Mutating a minibinder against a SiaC family protein

The target is a SiaC family regulatory phosphoprotein domain-containing protein from Cytophagales, possibly a single domain of it.

Target sequence: MMEELFVEETDTTPQVHFNPEEGSIEIKGISIPEDAEAFYNPILADLQAYIEDEPKAQTNVLFKLVYINTGTSAMVAKLIKIVEALEEKENCEINITWYYEEEDEDMKDLGDYFSSFTELVFDFIPMEEIE

Starting binder sequence: SVVELTPEEEEALLRFALPQRERKLEQAEEFVKEGKFDEEIKRKIKRLIYEARKLPLSDPRVREIFAELDKLIDEFKLAVIAERKKEREEKKKQ

Computed backbone of the complex, before any changes:
Amino acid sequence: MMEELFVEETDTTPQVHFNPEEGSIEIKGISIPEDAEAFYNPILADLQAYIEDEPKAQTNVLFKLVYINTGTSAMVAKLIKIVEALEEKENCEINITWYYEEEDEDMKDLGDYFSSFTELVFDFIPMEEIE
Amino acid sequence: SVVELTPEEEEALLRFALPQRERKLEQAEEFVKEGKFDEEIKRKIKRLIYEARKLPLSDPRVREIFAELDKLIDEFKLAVIAERKKEREEKKKQ
């Protein structure tokens, strides 16, 4: 039985809200952990377990990142690789939404890069400010 | 149990990341001209980028360079974000 995961933001790590009953995971804020694996691996493990059990018909991944370091970039790549498995399951749909602040060309470019990293389709949503 | 990236996938991330770091250096150079960023930190960023450009992406030294670059560029990114928030707050007050 999967439980909801809520991780509060800090100065260097984002808020993470994984809701398996709704099929959603949201990652919001600044992500510059010194040890990205220590922060993200528990979250990735929970996501992997969700996918291997009975995932919802629709799974939504929401990236609301203000900026990220190289360690986080590797974790985002791993997360995308994990959720690609949903494409192989019958009656499972995966939506990835990349939010970015309109003035932040670098975050838009990063989202474009990750979308090219996979055949999954990204929705890109500009925002004035990610709070 | 957690998915690992292959060496080829890791090299691809570094290949994408290097031009992005070069763009950050250009932005940092402009901030230094405006007195908004520390020139010594910018010089360290520049030296690390140039060292990385001379190495094959498979070289373990490249990964060490990116770990060091991230620490320095994080200081710059936080300065940029703080500046943008100040500008947004001043506009809202007007």
């Amino acid at each position: 039985m999967m439980e909801e995961l809520f991780v509060e933001e800090t100065d260097t790590t984002p808020q993470v809200h994984f809701n398996p009953e709704e099929g959603s995971i949201e990652i919001k804020g600044i992500s510059i952990p010194e040890d990205a694996e220590a922060f993200y691996n528990p979250i990735l493990a929970d996501l992997q377990a969700y996918i291997e059990d009975e995932p919802k018909a629709q799974t939504n991944v929401l990236f609301k990142l203000v900026y990220i370091n190289t360690g986080t970039s590797a974790m985002v790549a791993k997360l995308i690789k994990i959720v690609e498995a949903l494409e192989e399951k019958e009656n499972c749909e995966i939506n990835i939404t990349w939010y970015y602040e309109e003035e932040d060309e670098d975050m838009k470019d990063l989202g474009d890069y990750f979308s090219s990293f996979t055949e999954l389709v990204f929705d890109f949503i500009p925002m004035e400010e990610i709070e | 149990s957690v998915v690992e990236l292959t060496p080829e996938e890791e090299e691809a991330l570094l290949r994408f990341a290097l031009p992005q770091r070069e763009r950050k250096l250009e932005q940092a150079e402009e901030f230094v001209k405006e007195g908004k960023f520390d020139e010594e930190i910018k010089r360290k960023i520049k030296r690390l980028i140039y060292e990385a450009r001379k190495l094959p992406l498979s070289d373990p030294r490249v990964r060490e360079i990116f770990a060091e670059l991230d620490k320095l560029i994080d200081e710059f990114k936080l300065a940029v974000i703080a500046e943008r928030k100040k500008e947004r707050e001043e506009k809202k007050k007007q």

All structures and binding effects described here are computed, not measured.

1. Problem: What's the predicted binding outcome of V2P and R21L in the starting binder? Solution: A large improvement. In the binder's N-terminal loop, V2 lies against target L44 and A45, whereas P2 reaches target L44, Q48 and I82. The rigid proline ring may suit this largely nonpolar patch. In helix 1, L21 gives up arginine's hydrogen bond to target T70. Neither mutation can be credited alone, and both pass into the new parent.

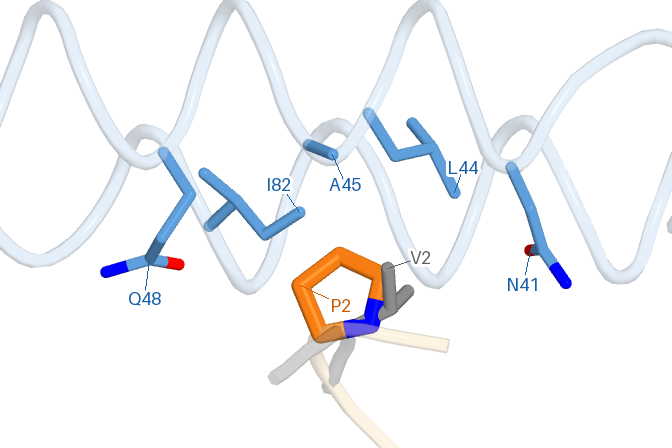
V2P (old side chain gray, new orange) with target N41, L44, A45, Q48 and I82 (blue). The close-ups each come from a single predicted structure, whose polar contacts are dashed; the description keeps to bonds found in a majority of the models.

2. Problem: What's the predicted binding verdict on A12S, F16H and L21F, all in helix 1? Solution: Favorable: stronger binding. A12 only grazes target Y113, but S12 hydrogen-bonds to it. H16 keeps phenylalanine's packing against target L110 and Y113 and adds a hydrogen bond to target D109. F21 reaches target T70, which L21 does not. Any of these gains could contribute, and this design becomes the parent.

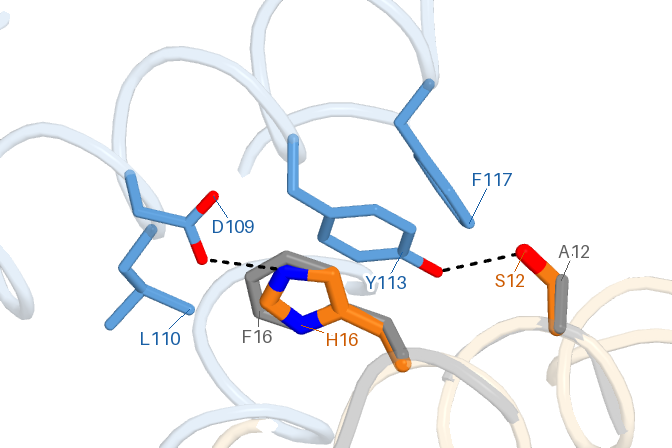
F16H and A12S with target D109, L110, Y113 and F117.

3. Problem: What consequence is K36L expected to have for binding? Solution: Essentially none. Neither lysine nor leucine at this binder loop position makes lasting contact with the target, which probably explains the indifference. The parent keeps K36.

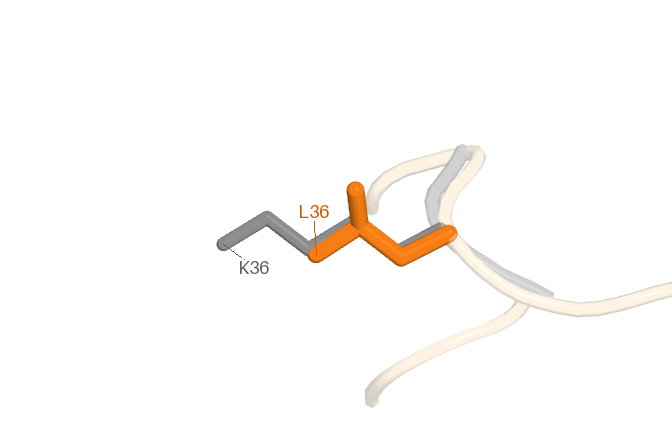
K36L, with no target residue near enough to draw.

4. Problem: What's the computed binding outcome of L5A and R23A? Solution: A large reduction. L5, in the N-terminal loop, rests on target A74, A77 and K78, while R23 in helix 1 forms salt bridges with target D106 and D109. The alanines keep none of this, and the binder shifts on the target. Either loss could be responsible, and the parent stands.

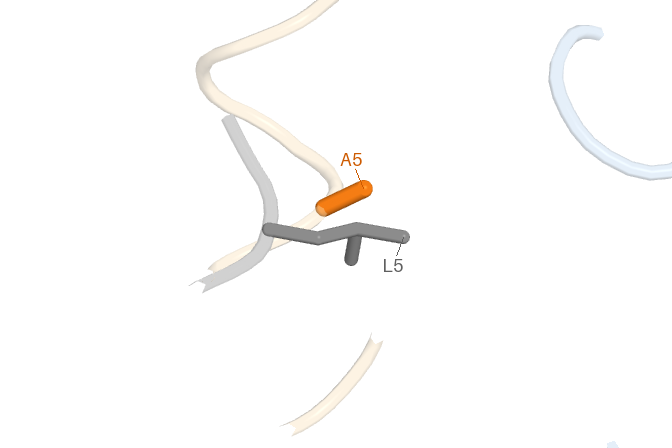
L5A, with the old binder overlaid on the new pose and no target residue near enough to draw.

5. Problem: What's the predicted verdict on K77M in helix 3? Solution: Favorable: stronger binding. Both side chains lie against target Y67, so no added contact explains the gain. Methionine may offer the aromatic ring a similarly long, flexible partner without the cost of partly burying a charge. M77 joins the parent.

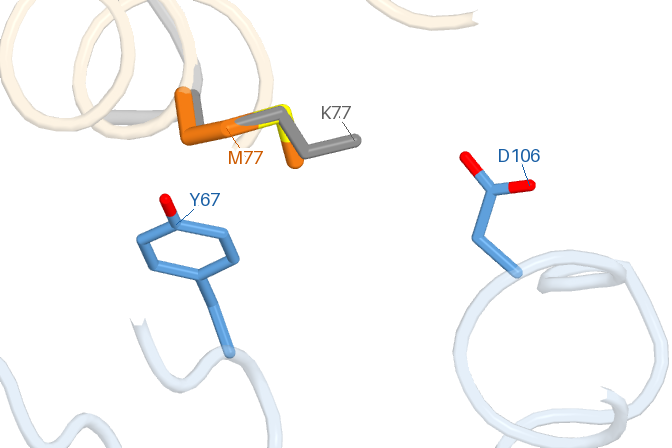
K77M with target Y67 and D106.

6. Problem: What consequence do V3A and D70E have for modelled binding? Solution: It becomes weaker. V3, in the N-terminal loop, touches target K78, K81 and I82, but A3 reaches only I82. D70 in helix 3 hydrogen-bonds to target T70 and to the backbone of target T70 and G71. The longer E70 misses the G71 bond. Lost packing and altered geometry are both plausible causes, and neither mutation is kept.

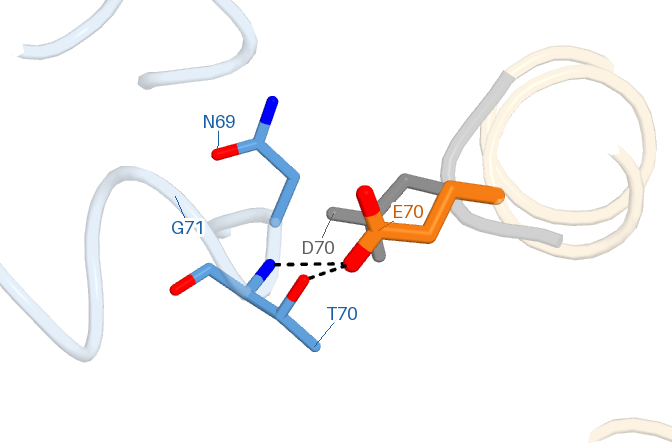
D70E with target N69, T70 and G71.

7. Problem: What's the predicted binding outcome of M77L? Solution: A reduction. Leucine leaves target Y67 for target I32 and N69. Further away, binder H16 loses target L110 and binder F21 loses target T70. Being nonpolar is apparently not enough here, and methionine's unbranched reach may fit better. The parent keeps M77.

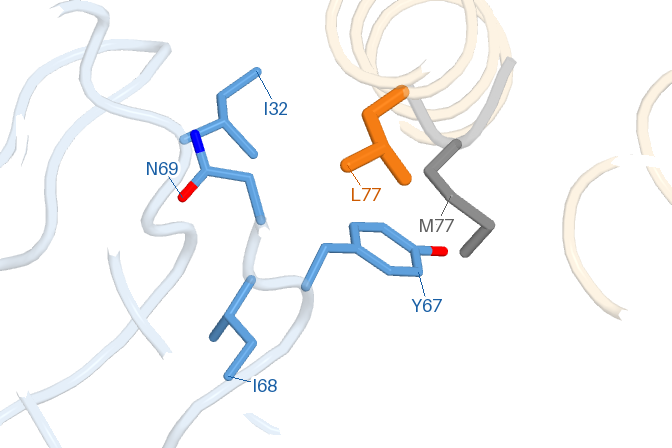
M77L with target I32, Y67, I68 and N69.

8. Problem: What's the computed verdict on P2Y, L5R and R84A? Solution: Unfavorable: much weaker binding. Y2 trades proline's contacts with target L44, Q48 and I82 for target N41 and K78. R5 merely brushes the patch that leucine fills, bringing a positive charge near target K78. In helix 3, A84 forfeits arginine's salt bridges to target E103 and D104. The blame cannot be apportioned, and the parent is unchanged.

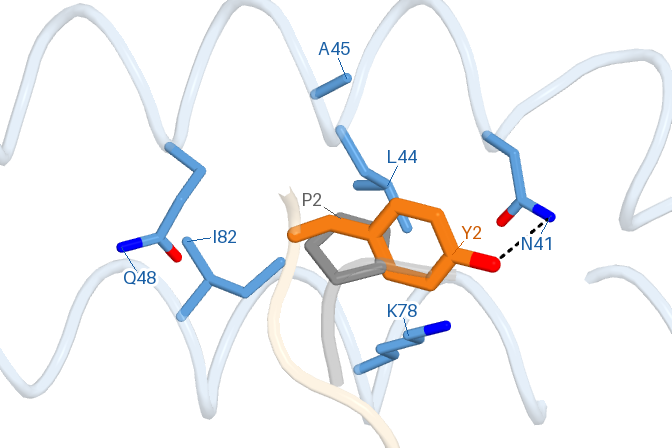
P2Y with target N41, L44, A45, Q48, K78 and I82.

9. Problem: What consequence are D70L and R84Q predicted to have? Solution: Binding becomes much weaker. Leucine's side chain cannot accept the hydrogen bonds that aspartate takes from target T70 and G71, and it hardly reaches T70. Neutral Q84 loses the salt bridges to target E103 and D104. Both polar anchors go at once, so their separate costs are unknown. The parent stays.

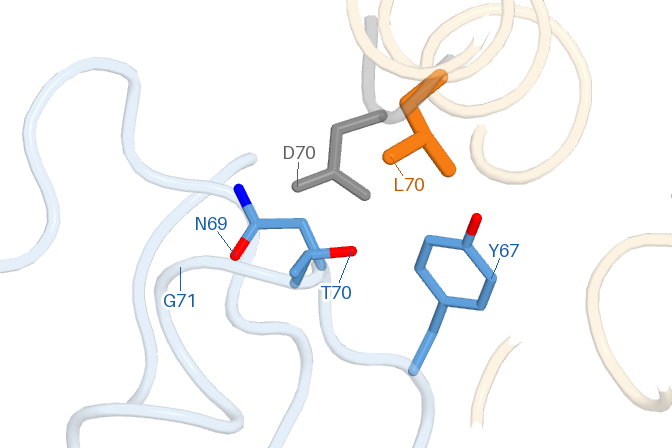
D70L with target Y67, N69, T70 and G71.

10. Problem: What's the modelled binding outcome of E9Y, K24F and D74P? Solution: A large reduction. In helix 1, Y9 rests on target A77 and F117 but loses glutamate's salt bridge to target K81. F24 exchanges a salt bridge to target D106 for contact with target Y67. P74 drops aspartate's hydrogen bonds to target Y67 and N69 and may also strain helix 3. The new packing seems not to repay these losses, and nothing carries forward.

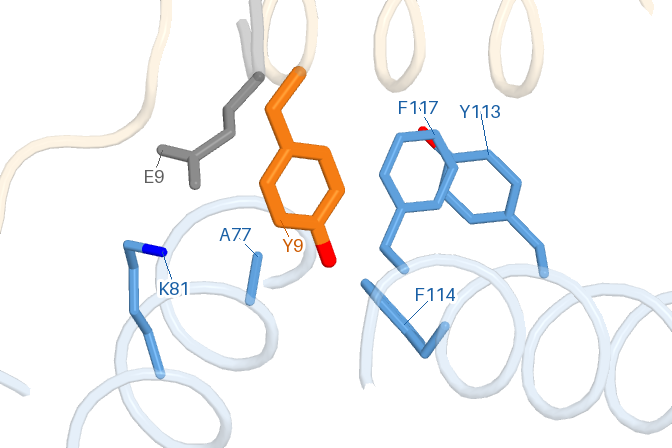
E9Y with target A77, K81, Y113, F114 and F117.

11. Problem: What's the predicted binding verdict on V3I? Solution: Indifferent: no real change. Isoleucine covers the same target residues as valine, K78, K81 and I82, so its extra carbon seems to add little. The parent keeps V3.

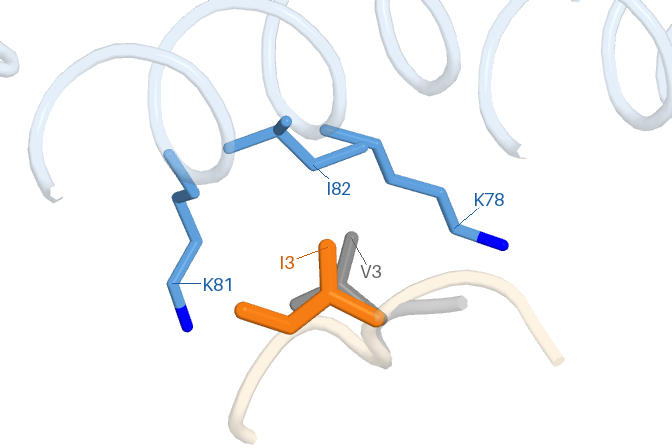
V3I with target K78, K81 and I82.

12. Problem: What consequence do E9F and F21L have for computed binding? Solution: It becomes weaker. Like tyrosine, F9 lies against target A77 and F117 but cannot pair with the charge of target K81. L21 loses phenylalanine's contact with target T70, reversing a mutation from design 2. Either could matter, and both are set aside.

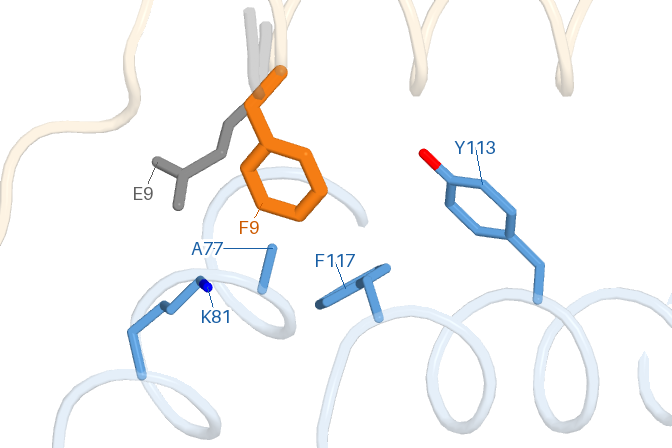
E9F with target A77, K81, Y113 and F117.

13. Problem: What's the predicted outcome of L13M, D70N and R88Q? Solution: A large reduction in binding. In helix 1, M13 keeps most of leucine's contacts but swaps target A77 for F117. N70 retains a hydrogen bond to target T70 but loses those to the target backbone. In helix 3, Q88 replaces salt bridges to target E101, E103 and E129 with a hydrogen bond to E129. The lost charges may matter, though no mutation is isolated. The parent stands.

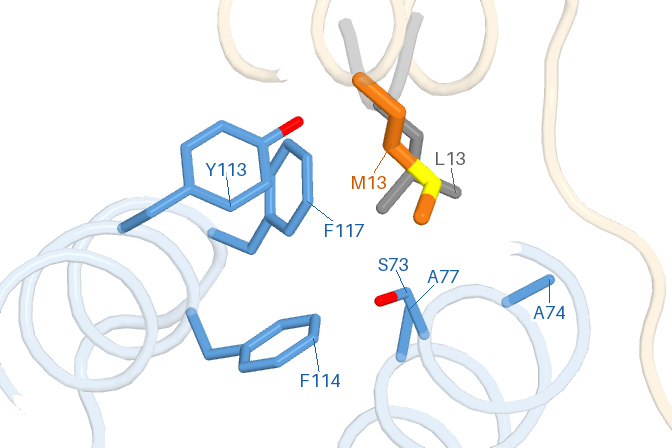
L13M with target S73, A74, A77, Y113, F114 and F117.

14. Problem: What's the modelled verdict on L5K? Solution: Unfavorable: much weaker binding. Leucine sits against target A74, A77 and K78, while lysine only skims A74. Nearby, binder V3 and E4 lose contacts with target K81. This lone mutation suggests that leucine's nonpolar bulk anchors the loop, consistent with the designs carrying alanine or arginine here. L5 stays.

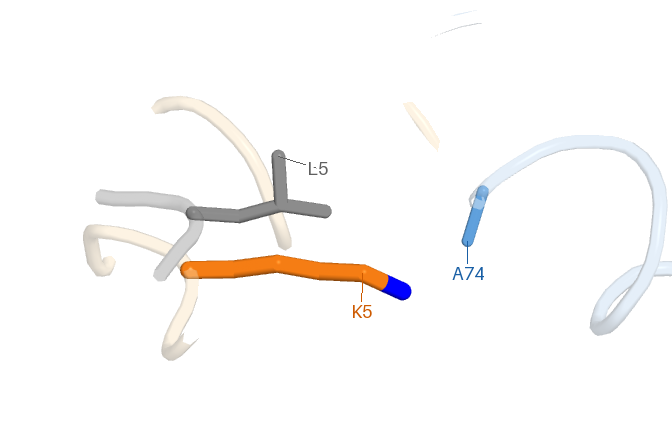
L5K, with the old binder overlaid on the new pose, and target A74.

15. Problem: What consequence are S1G, V3A and R88K expected to have? Solution: Binding becomes weaker. At the binder's N-terminus, G1 loses serine's hydrogen bond to target K78, and A3 again touches only target I82. K88 pairs with target E129 but not E101 or E103, perhaps because lysine lacks arginine's broad charged tip. The causes cannot be separated, and the parent is retained.

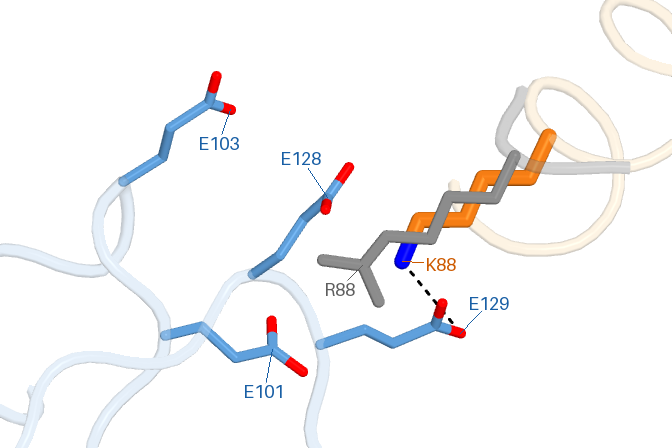
R88K with target E101, E103, E128 and E129.

16. Problem: What's the predicted binding outcome of S1A, D74E and R84H? Solution: A reduction. A1 lacks the hydroxyl that bonds to target K78. E74 still touches target I32 but loses the hydrogen bonds to target Y67 and N69, possibly through its extra length. The shorter, mostly neutral H84 makes no salt bridge to target E103 or D104. Each may contribute, and none is adopted.

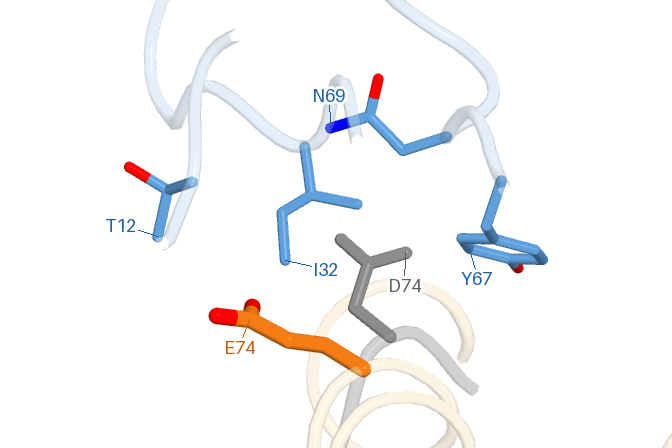
D74E with target T12, I32, Y67 and N69.

The best design overall is design 5, which carries V2P, A12S, F16H, R21F and K77M. It is predicted to bind much better than the starting binder, with a confidently modelled interface.

Final binder sequence: SPVELTPEEEESLLRHALPQFERKLEQAEEFVKEGKFDEEIKRKIKRLIYEARKLPLSDPRVREIFAELDKLIDEFMLAVIAERKKEREEKKKQ

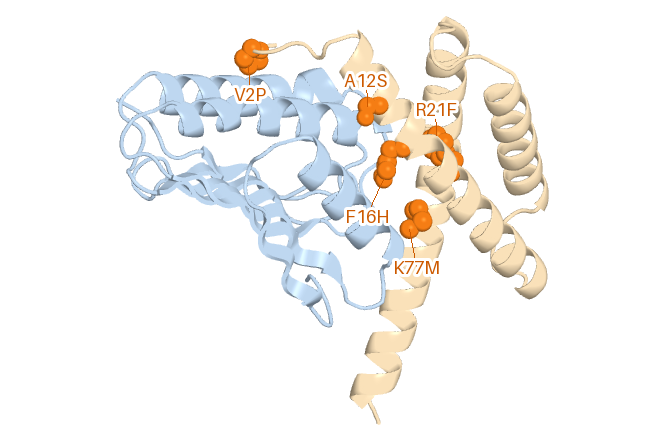
The final complex, with the target pale blue, the binder pale orange and side chains that differ from the start as orange spheres.

So what does this target want? Single mutations give the clearest evidence. The predictions favor leucine at binder position 5, against target A74, A77 and K78, and methionine at position 77, against target Y67. Valine and isoleucine serve equally at position 3.

The remaining preferences come from combined mutations and are less certain. For packing, the predictions favor binder P2 near target L44, L13 near target A74 and Y113, and F21 on target T70. For hydrogen bonds, they favor binder S12 and H16 facing target Y113 and D109, and short aspartates at 70 and 74 along the target's Y67 to G71 stretch. For charge pairing, they favor binder E9 opposite target K81, R23 and K24 near target D106, and R84 and R88 beside the acidic target residues E101, E103, D104 and E129.

The predictions argue against shrinking or charging position 5, shrinking position 3, placing leucine at 77, lengthening or neutralizing the two aspartates, and trading salt bridges for aromatic bulk.